A protein surface crowded with arginines and lysines, with a few acidic and aromatic side chains among them, poses an awkward problem: a binder has to displace water from charged groups and offer them something in return. The site considered here was such a surface, formed by strands and loops of a DUF3577 domain-containing protein from Enterobacterales. All the structures and binding effects below were computed, not measured.

Target sequence: MTTHTERKYFDLHTRGLGYVNRLRTVTPKKGSPFMACTIAALRGTVSEPEYTYIDVRVYNAQAVSLLEGCQDALEKKQKVLIAFSIGDIYPECFTYQAGPKKDQCGCSIKGRLIKITTIKIDGHEVYREGAGESQPTDA

Starting minibinder, 64 residues: NFKIEDEGNAEYFEKLFNKLKAAFERGEPFDPDDFAEFVDMAVRYNGYEPSQVTVEKFKAYLRQ

Here is the predicted structure of the unmutated complex.
């Protein structure tokens, strides 16, 4: 039985470090505008990093506020690295509309950005969850 | 041809394409970060290989 004051989610969570790309507001044909971005999530070894790209929607108010605080840095082409939690990842198939693979299926990973625990801009920490009480562990 | 139908990405890609086209029309070099992002999106959402979307090939496309 779900509570009247909150909606419960399953714990399909993906956590990691990644660079924020293409921060934007999407105005859908139906519904309210929402914030979106693409996370270049770091995978592999630190010495030979690889990326997994995840297209996320951002509905959590704190995450929205934090990313709005990064807009100037992103416009200046600074590297914005976040420690994230993404919920409900799933593959979304699409058909290539142009190019050498036109009419073939491609796939992107979609998810919901639910939490940011740290933010670094060009290697400098600008946000950490719980700052001002005790320093929490890094994400 | 460079087009994305995904609702979350289509407008961004079109704006990026038009920004690069405007720089080309002014005779200006492409912003390297803008062009790199354009290539990344063309590879990911249009199925190109990076070697198919070089500065020179894109300029040739825009001249048509």
């Amino acid at each position: 039985m779900t509570t009247h004051t909150e909606r419960k989610y399953f714990d399909l969570h993906t956590r990691g470090l990644g660079y924020v790309n293409r921060l934007r507001t999407v105005t859908p044909k139906k519904g309210s505008p929402f914030m979106a971005c693409t996370i270049a999530a770091l995978r592999g070894t630190v010495s030979e990093p690889e990326y997994t790209y995840i297209d996320v929607r951002v509905y959590n108010a704190q995450a929205v506020s934090l990313l709005e605080g990064c807009q100037d840095a992103l416009e200046k082409k600074q590297k914005v690295l976040i420690a994230f939690s993404i919920g409900d990842i799933y593959p979304e198939c699409f058909t290539y509309q142009a190019g050498p693979k036109k009419d073939q299926c491609g796939c992107s990973i979609k998810g919901r950005l639910i939490k940011i625990t740290t933010i670094k801009i060009d290697g400098h920490e600008v946000y950490r969850e719980g700052a001002g009480e005790s320093q929490p562990t890094d994400a | 041809n460079f087009k994305i139908e995904d609702e979350g990405n289509a407008e961004y890609f079109e704006k990026l394409f038009n920004k690069l086209k405007a720089a080309f029309e002014r005779g200006e070099p492409f912003d390297p970060d803008d062009f790199a992002e354009f290539v990344d999106m063309a590879v990911r959402y249009n199925g190109y290989e990076p070697s198919q979307v070089t500065v020179e090939k894109f300029k040739a496309y825009l001249r048509q």

In the starting model, the binder loop from Glu5 to Asn9 lay against target Arg24, Asp55, Lys110 and their neighbours. The binder's second helix supplied acids for target Arg22 and Lys77, while binder Tyr48 rested on target Gly99 and Pro100. Each mutant was made from the best design so far, which I call the template, and compared with it.

After Glu11Gln + Glu37Asp + Gln52Glu, the binder was predicted to hold the target more tightly than the starting design did. Binder Glu11 had lacked a steady partner, whereas Gln11 hydrogen-bonded to the backbone of target Thr27. The shorter Asp37 kept the salt bridge to target Arg22, and position 52 still only grazed target Pro100. No mutation could be credited alone, and all three entered the template.

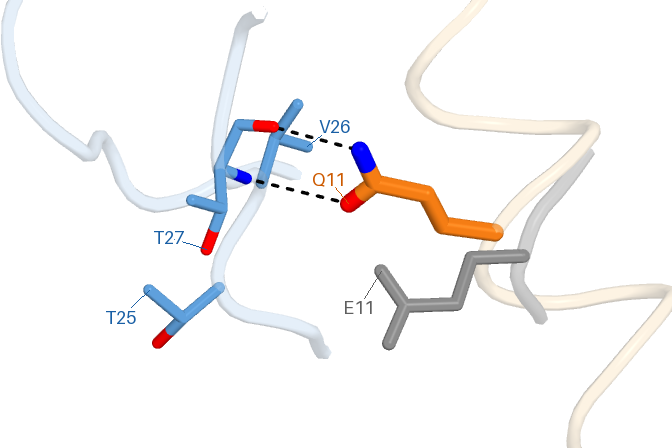
Glu11Gln beside target Thr25, Val26 and Thr27, with the old side chain gray, the new one orange and target residues blue. In every panel, a dashed line is a polar contact in that particular model; a bond that most other predictions lack is treated as absent in the text.

The Asp6Glu + Asp37Trp mutant lost a great deal of predicted affinity and was dropped. The two binder aspartates had formed salt bridges with target Lys110 and Arg22, respectively. Lengthening one and replacing the other with a bulky ring may have upset both pairings, but there was no reliable bound structure to inspect.

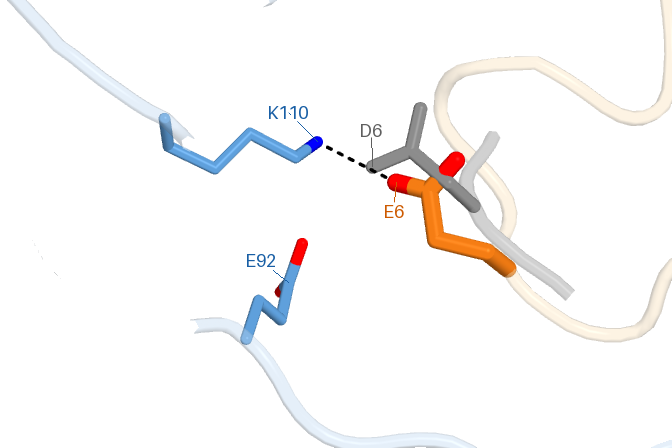
Asp6Glu with target Glu92 and Lys110.

Gly8Asp + Val55Glu was a large predicted gain for binding, and both mutations were kept. Where binder Gly8 had merely brushed the surface, Asp8 formed salt bridges with target Arg57 and Lys110, lay against Phe34 and made a backbone hydrogen bond to Arg24. Binder position 55 had no steady contact either way, so a carboxylate between two positive groups was the likelier explanation, though it was never tested alone.

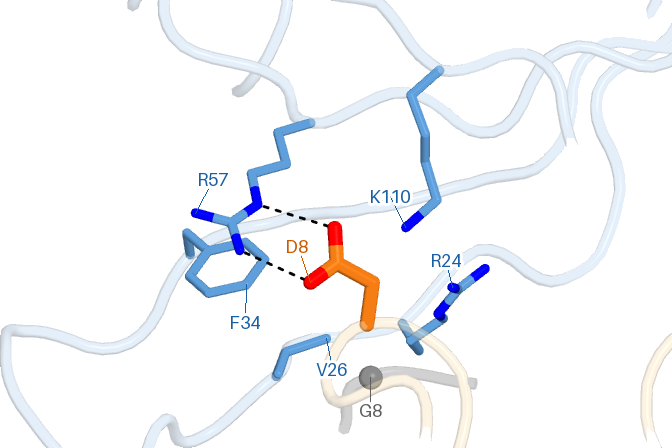
Gly8Asp among target Arg24, Phe34, Arg57 and Lys110.

Modeling suggested that, upon Asp6Glu + Asp31Asn, the binder lost much of its affinity, so the template stood. The mutant could not be placed with confidence. Binder Asp31 had only skimmed target Lys77, whereas Asp6 had paired with target Lys110 close to the acidic Asp55 and Glu92, where a longer acid might meet more repulsion.

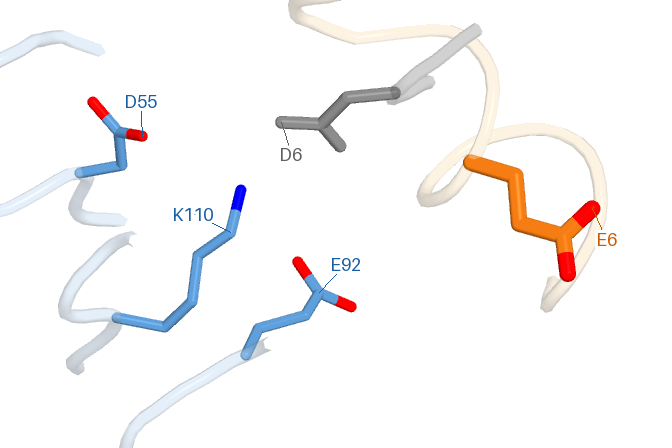
Asp6Glu near target Asp55, Glu92 and Lys110.

After Gln11Glu + Asp37Glu, which restored two starting residues, the modeled grip was looser than the template's. Binder Glu11 lost the hydrogen bond to target Thr27, while Glu37 still paired with target Arg22. A new salt bridge from binder Glu7 to target Arg57 apparently did not compensate, and neither reversal was kept.

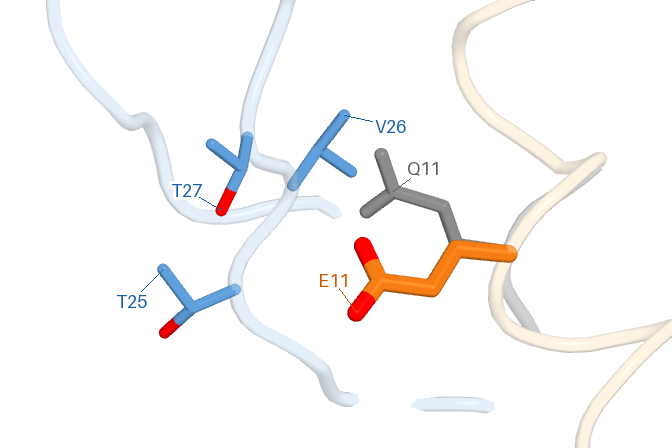
Gln11Glu beside target Thr25, Val26 and Thr27.

The Ala36Lys + Asn46Val mutant gained predicted affinity and became the template. Binder position 36 stayed out of steady contact. Asn46 had hardly engaged the target, but Val46 made main-chain hydrogen bonds with target Gln97 and Ala98, and binder Gly47 added one with target Lys101. Since these bonds joined backbones, any help from valine probably came through local conformation.

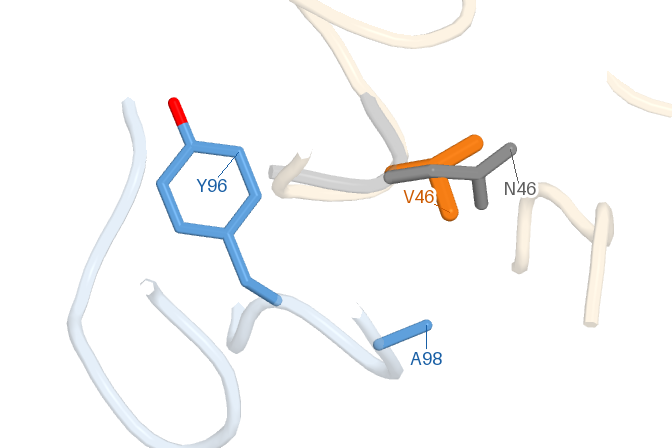
Asn46Val next to target Tyr96 and Ala98.

Glu5Pro + Asn9Tyr was a heavy predicted loss for binding and was discarded. Binder Glu5 had leaned on target Gln97, and Asn9 had hydrogen-bonded to target Arg24 and Asp55. No trustworthy complex emerged. Proline may have distorted the loop, or tyrosine may have been too large to replace a small amide that both donates and accepts hydrogen bonds.

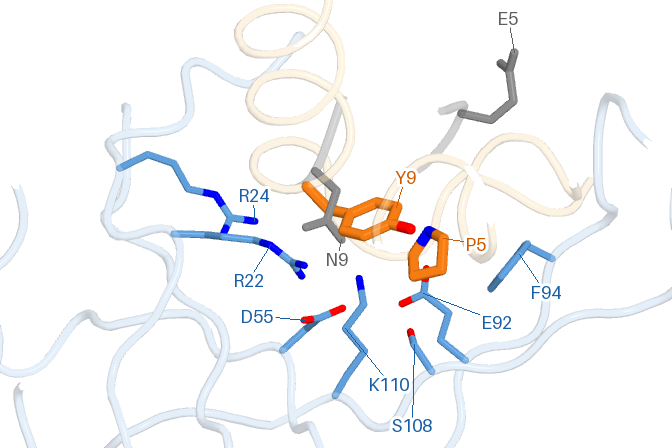
Glu5Pro + Asn9Tyr laid onto the template's pose, with target residues including Arg24, Asp55 and Phe94.

Modeling suggested that Asn9Phe + Arg44Leu cost the binder much of its affinity, and neither was adopted. The binding mode was again uncertain. Phenylalanine could not supply the side-chain hydrogen bonds of binder Asn9, and any relief from moving the charge of binder Arg44 away from target Arg22 was apparently outweighed. Packing against target Tyr53 may also have suffered.

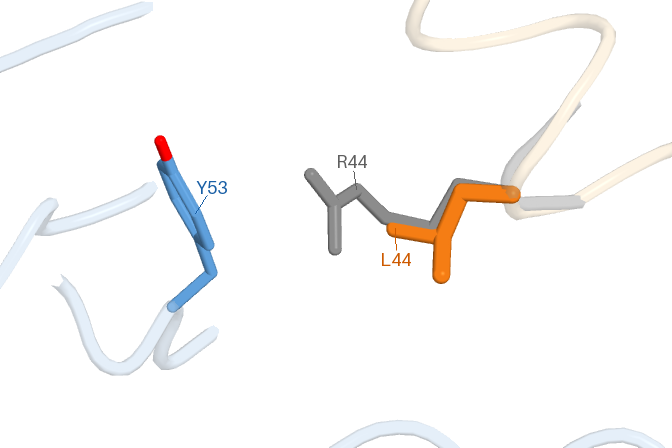
Arg44Leu overlaid on the template's pose beside target Tyr53.

After Glu5Tyr + Gln11Glu, the binder was expected to hold on about as tightly as the template, which stayed in place. Binder Tyr5 still touched target Gln97, and this time Glu11 kept the bond to target Thr27. Binder Glu7 and Glu49 gained salt bridges to target Arg57 and Lys101, perhaps offsetting the lost backbone bond between binder Val46 and target Gln97.

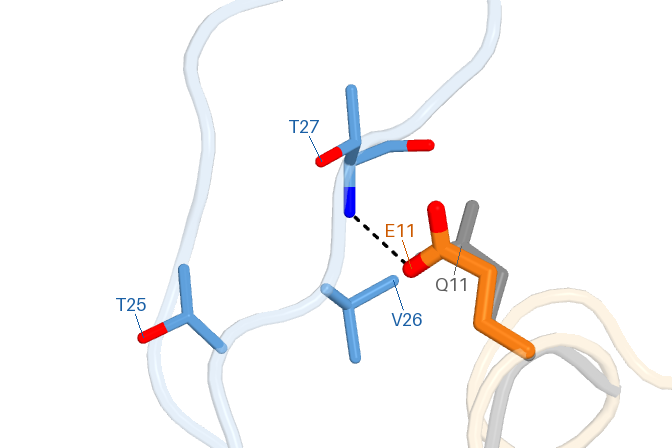
Gln11Glu alongside target Thr25 to Thr27.

The Glu5Gln + Val46Phe mutant lost predicted affinity sharply and was set aside. Binder Gln5 preserved the contact with target Gln97, but Phe46 only skirted that target loop, and the backbone hydrogen bonds from binder positions 44, 46 and 47 disappeared. The ring may have kept the two chains from approaching closely.

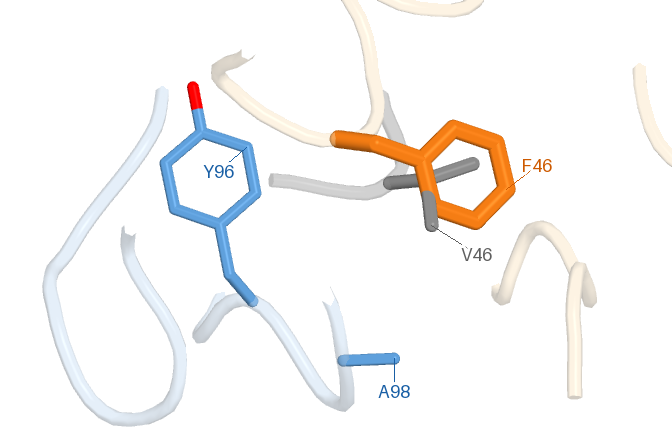
Val46Phe next to target Tyr96 and Ala98.

Tyr12Ala + Asp40Gly + Tyr45Phe was a large computed loss for binding and went no further. Binder Tyr12 had lain against target Arg22 and Arg24, whereas alanine scarcely reached Arg22. Gly40 gave up a salt bridge to that same arginine. Phe45 still met target Phe94 but lacked the hydroxyl to bond with target Asp55. Any of these could have mattered.

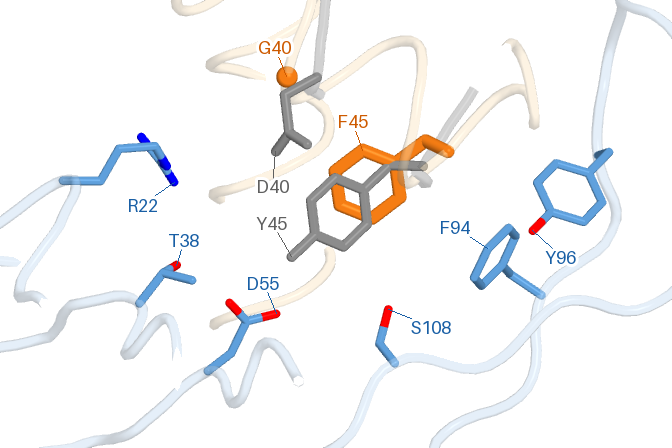
Asp40Gly + Tyr45Phe with target residues including Arg22, Asp55 and Phe94.

Upon Asp8Tyr + Asp31Asn + Arg44Leu, modeling pointed to far lower affinity, leaving the template unchanged. Binder Tyr8 spread over target Phe34, Asp55, Val56, Arg57 and Lys110, but without the aspartate's salt bridges. Binder positions 31 and 40 lost their bridges to target Lys77 and Arg22, and Leu44 no longer met target Tyr53. Broader packing seemed a poor trade for charge pairing.

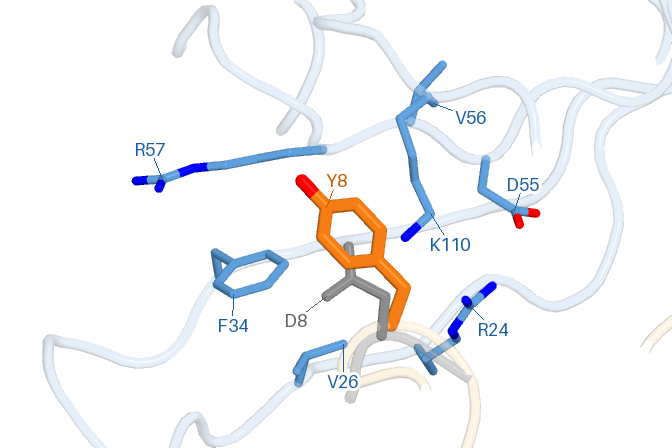
Asp8Tyr among target residues including Phe34, Arg57 and Lys110.

After Glu5Phe + Lys19Arg + Val46Leu, the predicted hold was about as tight as before, and the template was retained. Binder Phe5 rested on target Gln97, and position 19 had no steady partner. Binder positions 46 and 47 lost their backbone bonds and Asp34 its bridge to target Lys77, while Glu7 gained one to target Arg57. The contacts did not readily explain an even result.

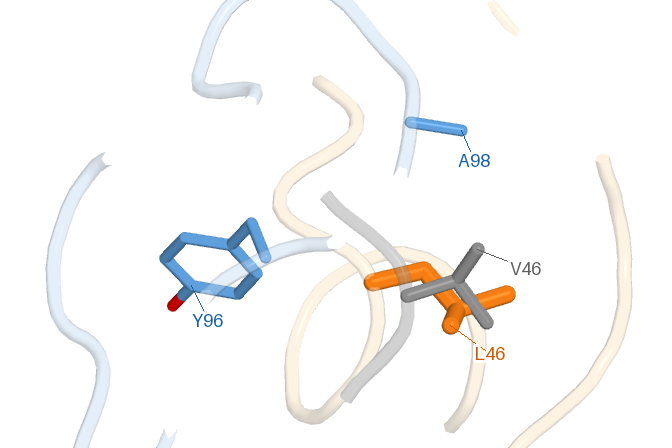
Val46Leu beside target Tyr96 and Ala98.

The Met41Gln + Glu49Gln mutant lost much of its computed affinity and was rejected. Binder Met41 had pressed against target Arg22, while Glu49 had sat at the fringe near target Pro100 and Lys101. Methionine may suit the arginine's hydrocarbon stem better than a polar amide does, though no dependable complex was available to check.

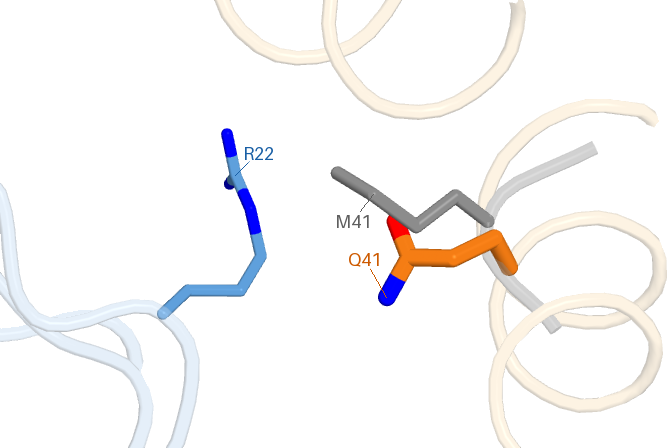
Met41Gln with target Arg22.

Asp6Arg + Gly47Gln was a severe predicted loss for binding and was not kept. The model found no convincing placement. Arginine put a positive charge where binder Asp6 had paired with target Lys110, and adding a side chain at binder Gly47 may have disturbed the backbone that bonded to target Lys101.

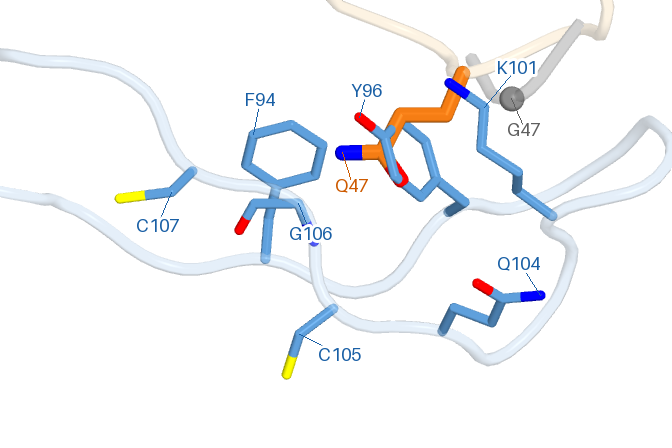
Gly47Gln laid onto the template's pose, with target residues including Tyr96, Lys101 and Gln104.

Modeling suggested a steep fall in affinity upon Val46Trp + Tyr48His, so both were left behind. Binder Val46 had bonded to the target backbone, and Tyr48 had covered target Ala98 and Gly99. With the new geometry unresolved, crowding by tryptophan and poorer packing by histidine both remained plausible.

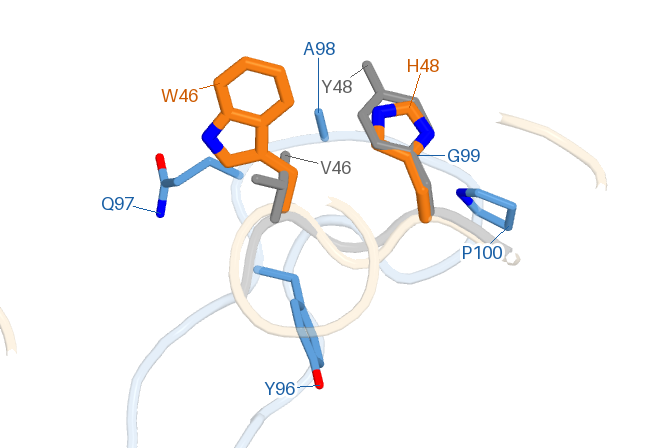
Val46Trp + Tyr48His overlaid on the template's pose along target Tyr96 to Pro100.

After Asp6Glu + Val43Ala, the binder was predicted to hold on far more loosely than the template, which remained. Binder Val43 had made only glancing contact with target Tyr96 and Lys101. Like both earlier Asp6Glu mutants, this one had no credible bound arrangement, suggesting that the acid facing target Lys110 needed to be short, although that mutation always had a companion.

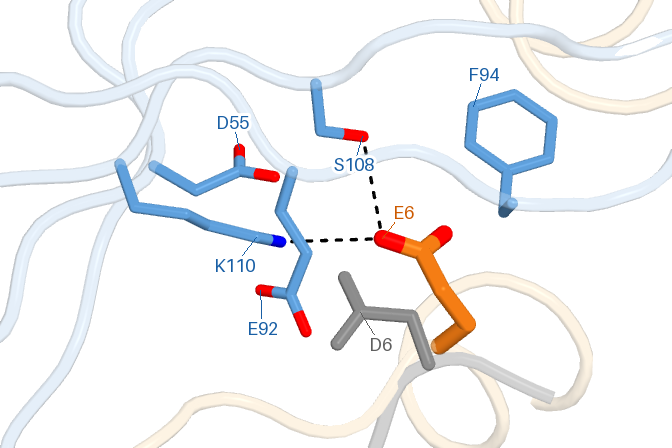
Asp6Glu among target Asp55, Glu92, Phe94, Ser108 and Lys110.

The Gln11Glu + Val46Asn mutant lost predicted affinity and was passed over. Binder Glu11 kept its bond to target Thr27, and Glu7 paired with target Arg57, but positions 46 and 47 let go of the target backbone. Because Gln11Glu had been tolerated alongside Glu5Tyr, asparagine was the stronger suspect.

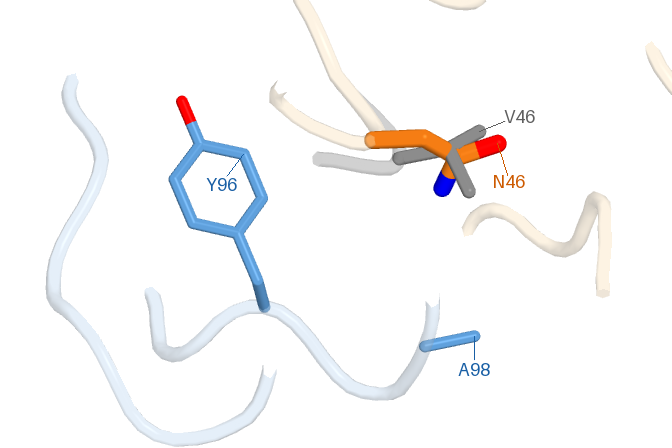
Val46Asn near target Tyr96 and Ala98.

Glu5Asp + Asp40Glu was binding-neutral in the model and was not carried forward. Binder Asp5 stayed against target Gln97 and added a hydrogen bond to the Thr95 backbone, while Glu40 preserved the bridge to target Arg22. Binder Asp8 lost its packing against target Arg57, but the charge pairs survived, which may explain the small overall effect.

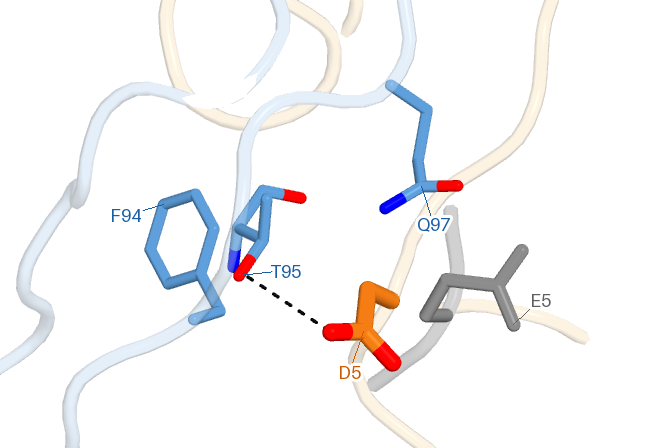
Glu5Asp beside target Phe94, Thr95 and Gln97.

The best design overall therefore carried Gly8Asp + Glu11Gln + Ala36Lys + Glu37Asp + Asn46Val + Gln52Glu + Val55Glu. It was predicted to bind far better than the starting design, with a confidently modeled interface.

Final sequence: NFKIEDEDNAQYFEKLFNKLKAAFERGEPFDPDDFKDFVDMAVRYVGYEPSEVTEEKFKAYLRQ

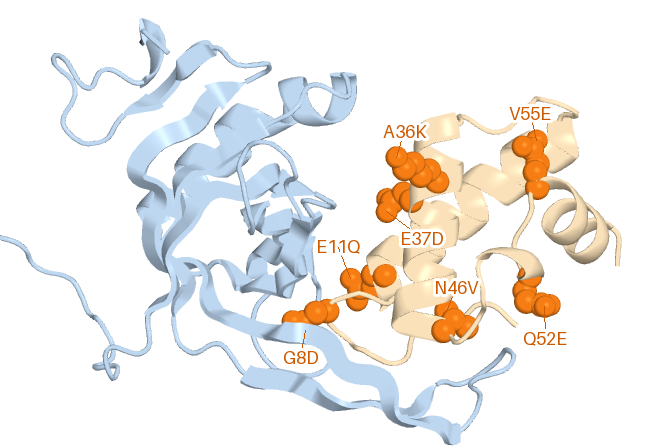
The final complex, with the target pale blue, the binder pale orange and side chains that differ from the start as orange spheres.

Taken together, and remembering that mutations always came in groups, the predictions favored short polar side chains in the binder's early loop: Asp6 facing target Lys110, Asp8 between target Arg57 and Lys110, and Asn9 linking target Arg24 and Asp55. Around target Arg22 they favored binder Tyr12 and Met41 for packing, with acids at 37 and 40, the latter apparently of either length. Binder Tyr45 offered a hydroxyl to target Asp55, and glutamine was the safer choice at 11, facing the target Thr27 backbone.

Against the target loop from Tyr96 to Lys101, they favored valine or leucine at binder position 46, followed by Gly47 and Tyr48. Binder position 5 accepted both acids and aromatics. The changes they argued against were glutamate or arginine at 6, aromatic rings at 8, 9 or 46, and stripping away the side chains that surrounded target Arg22.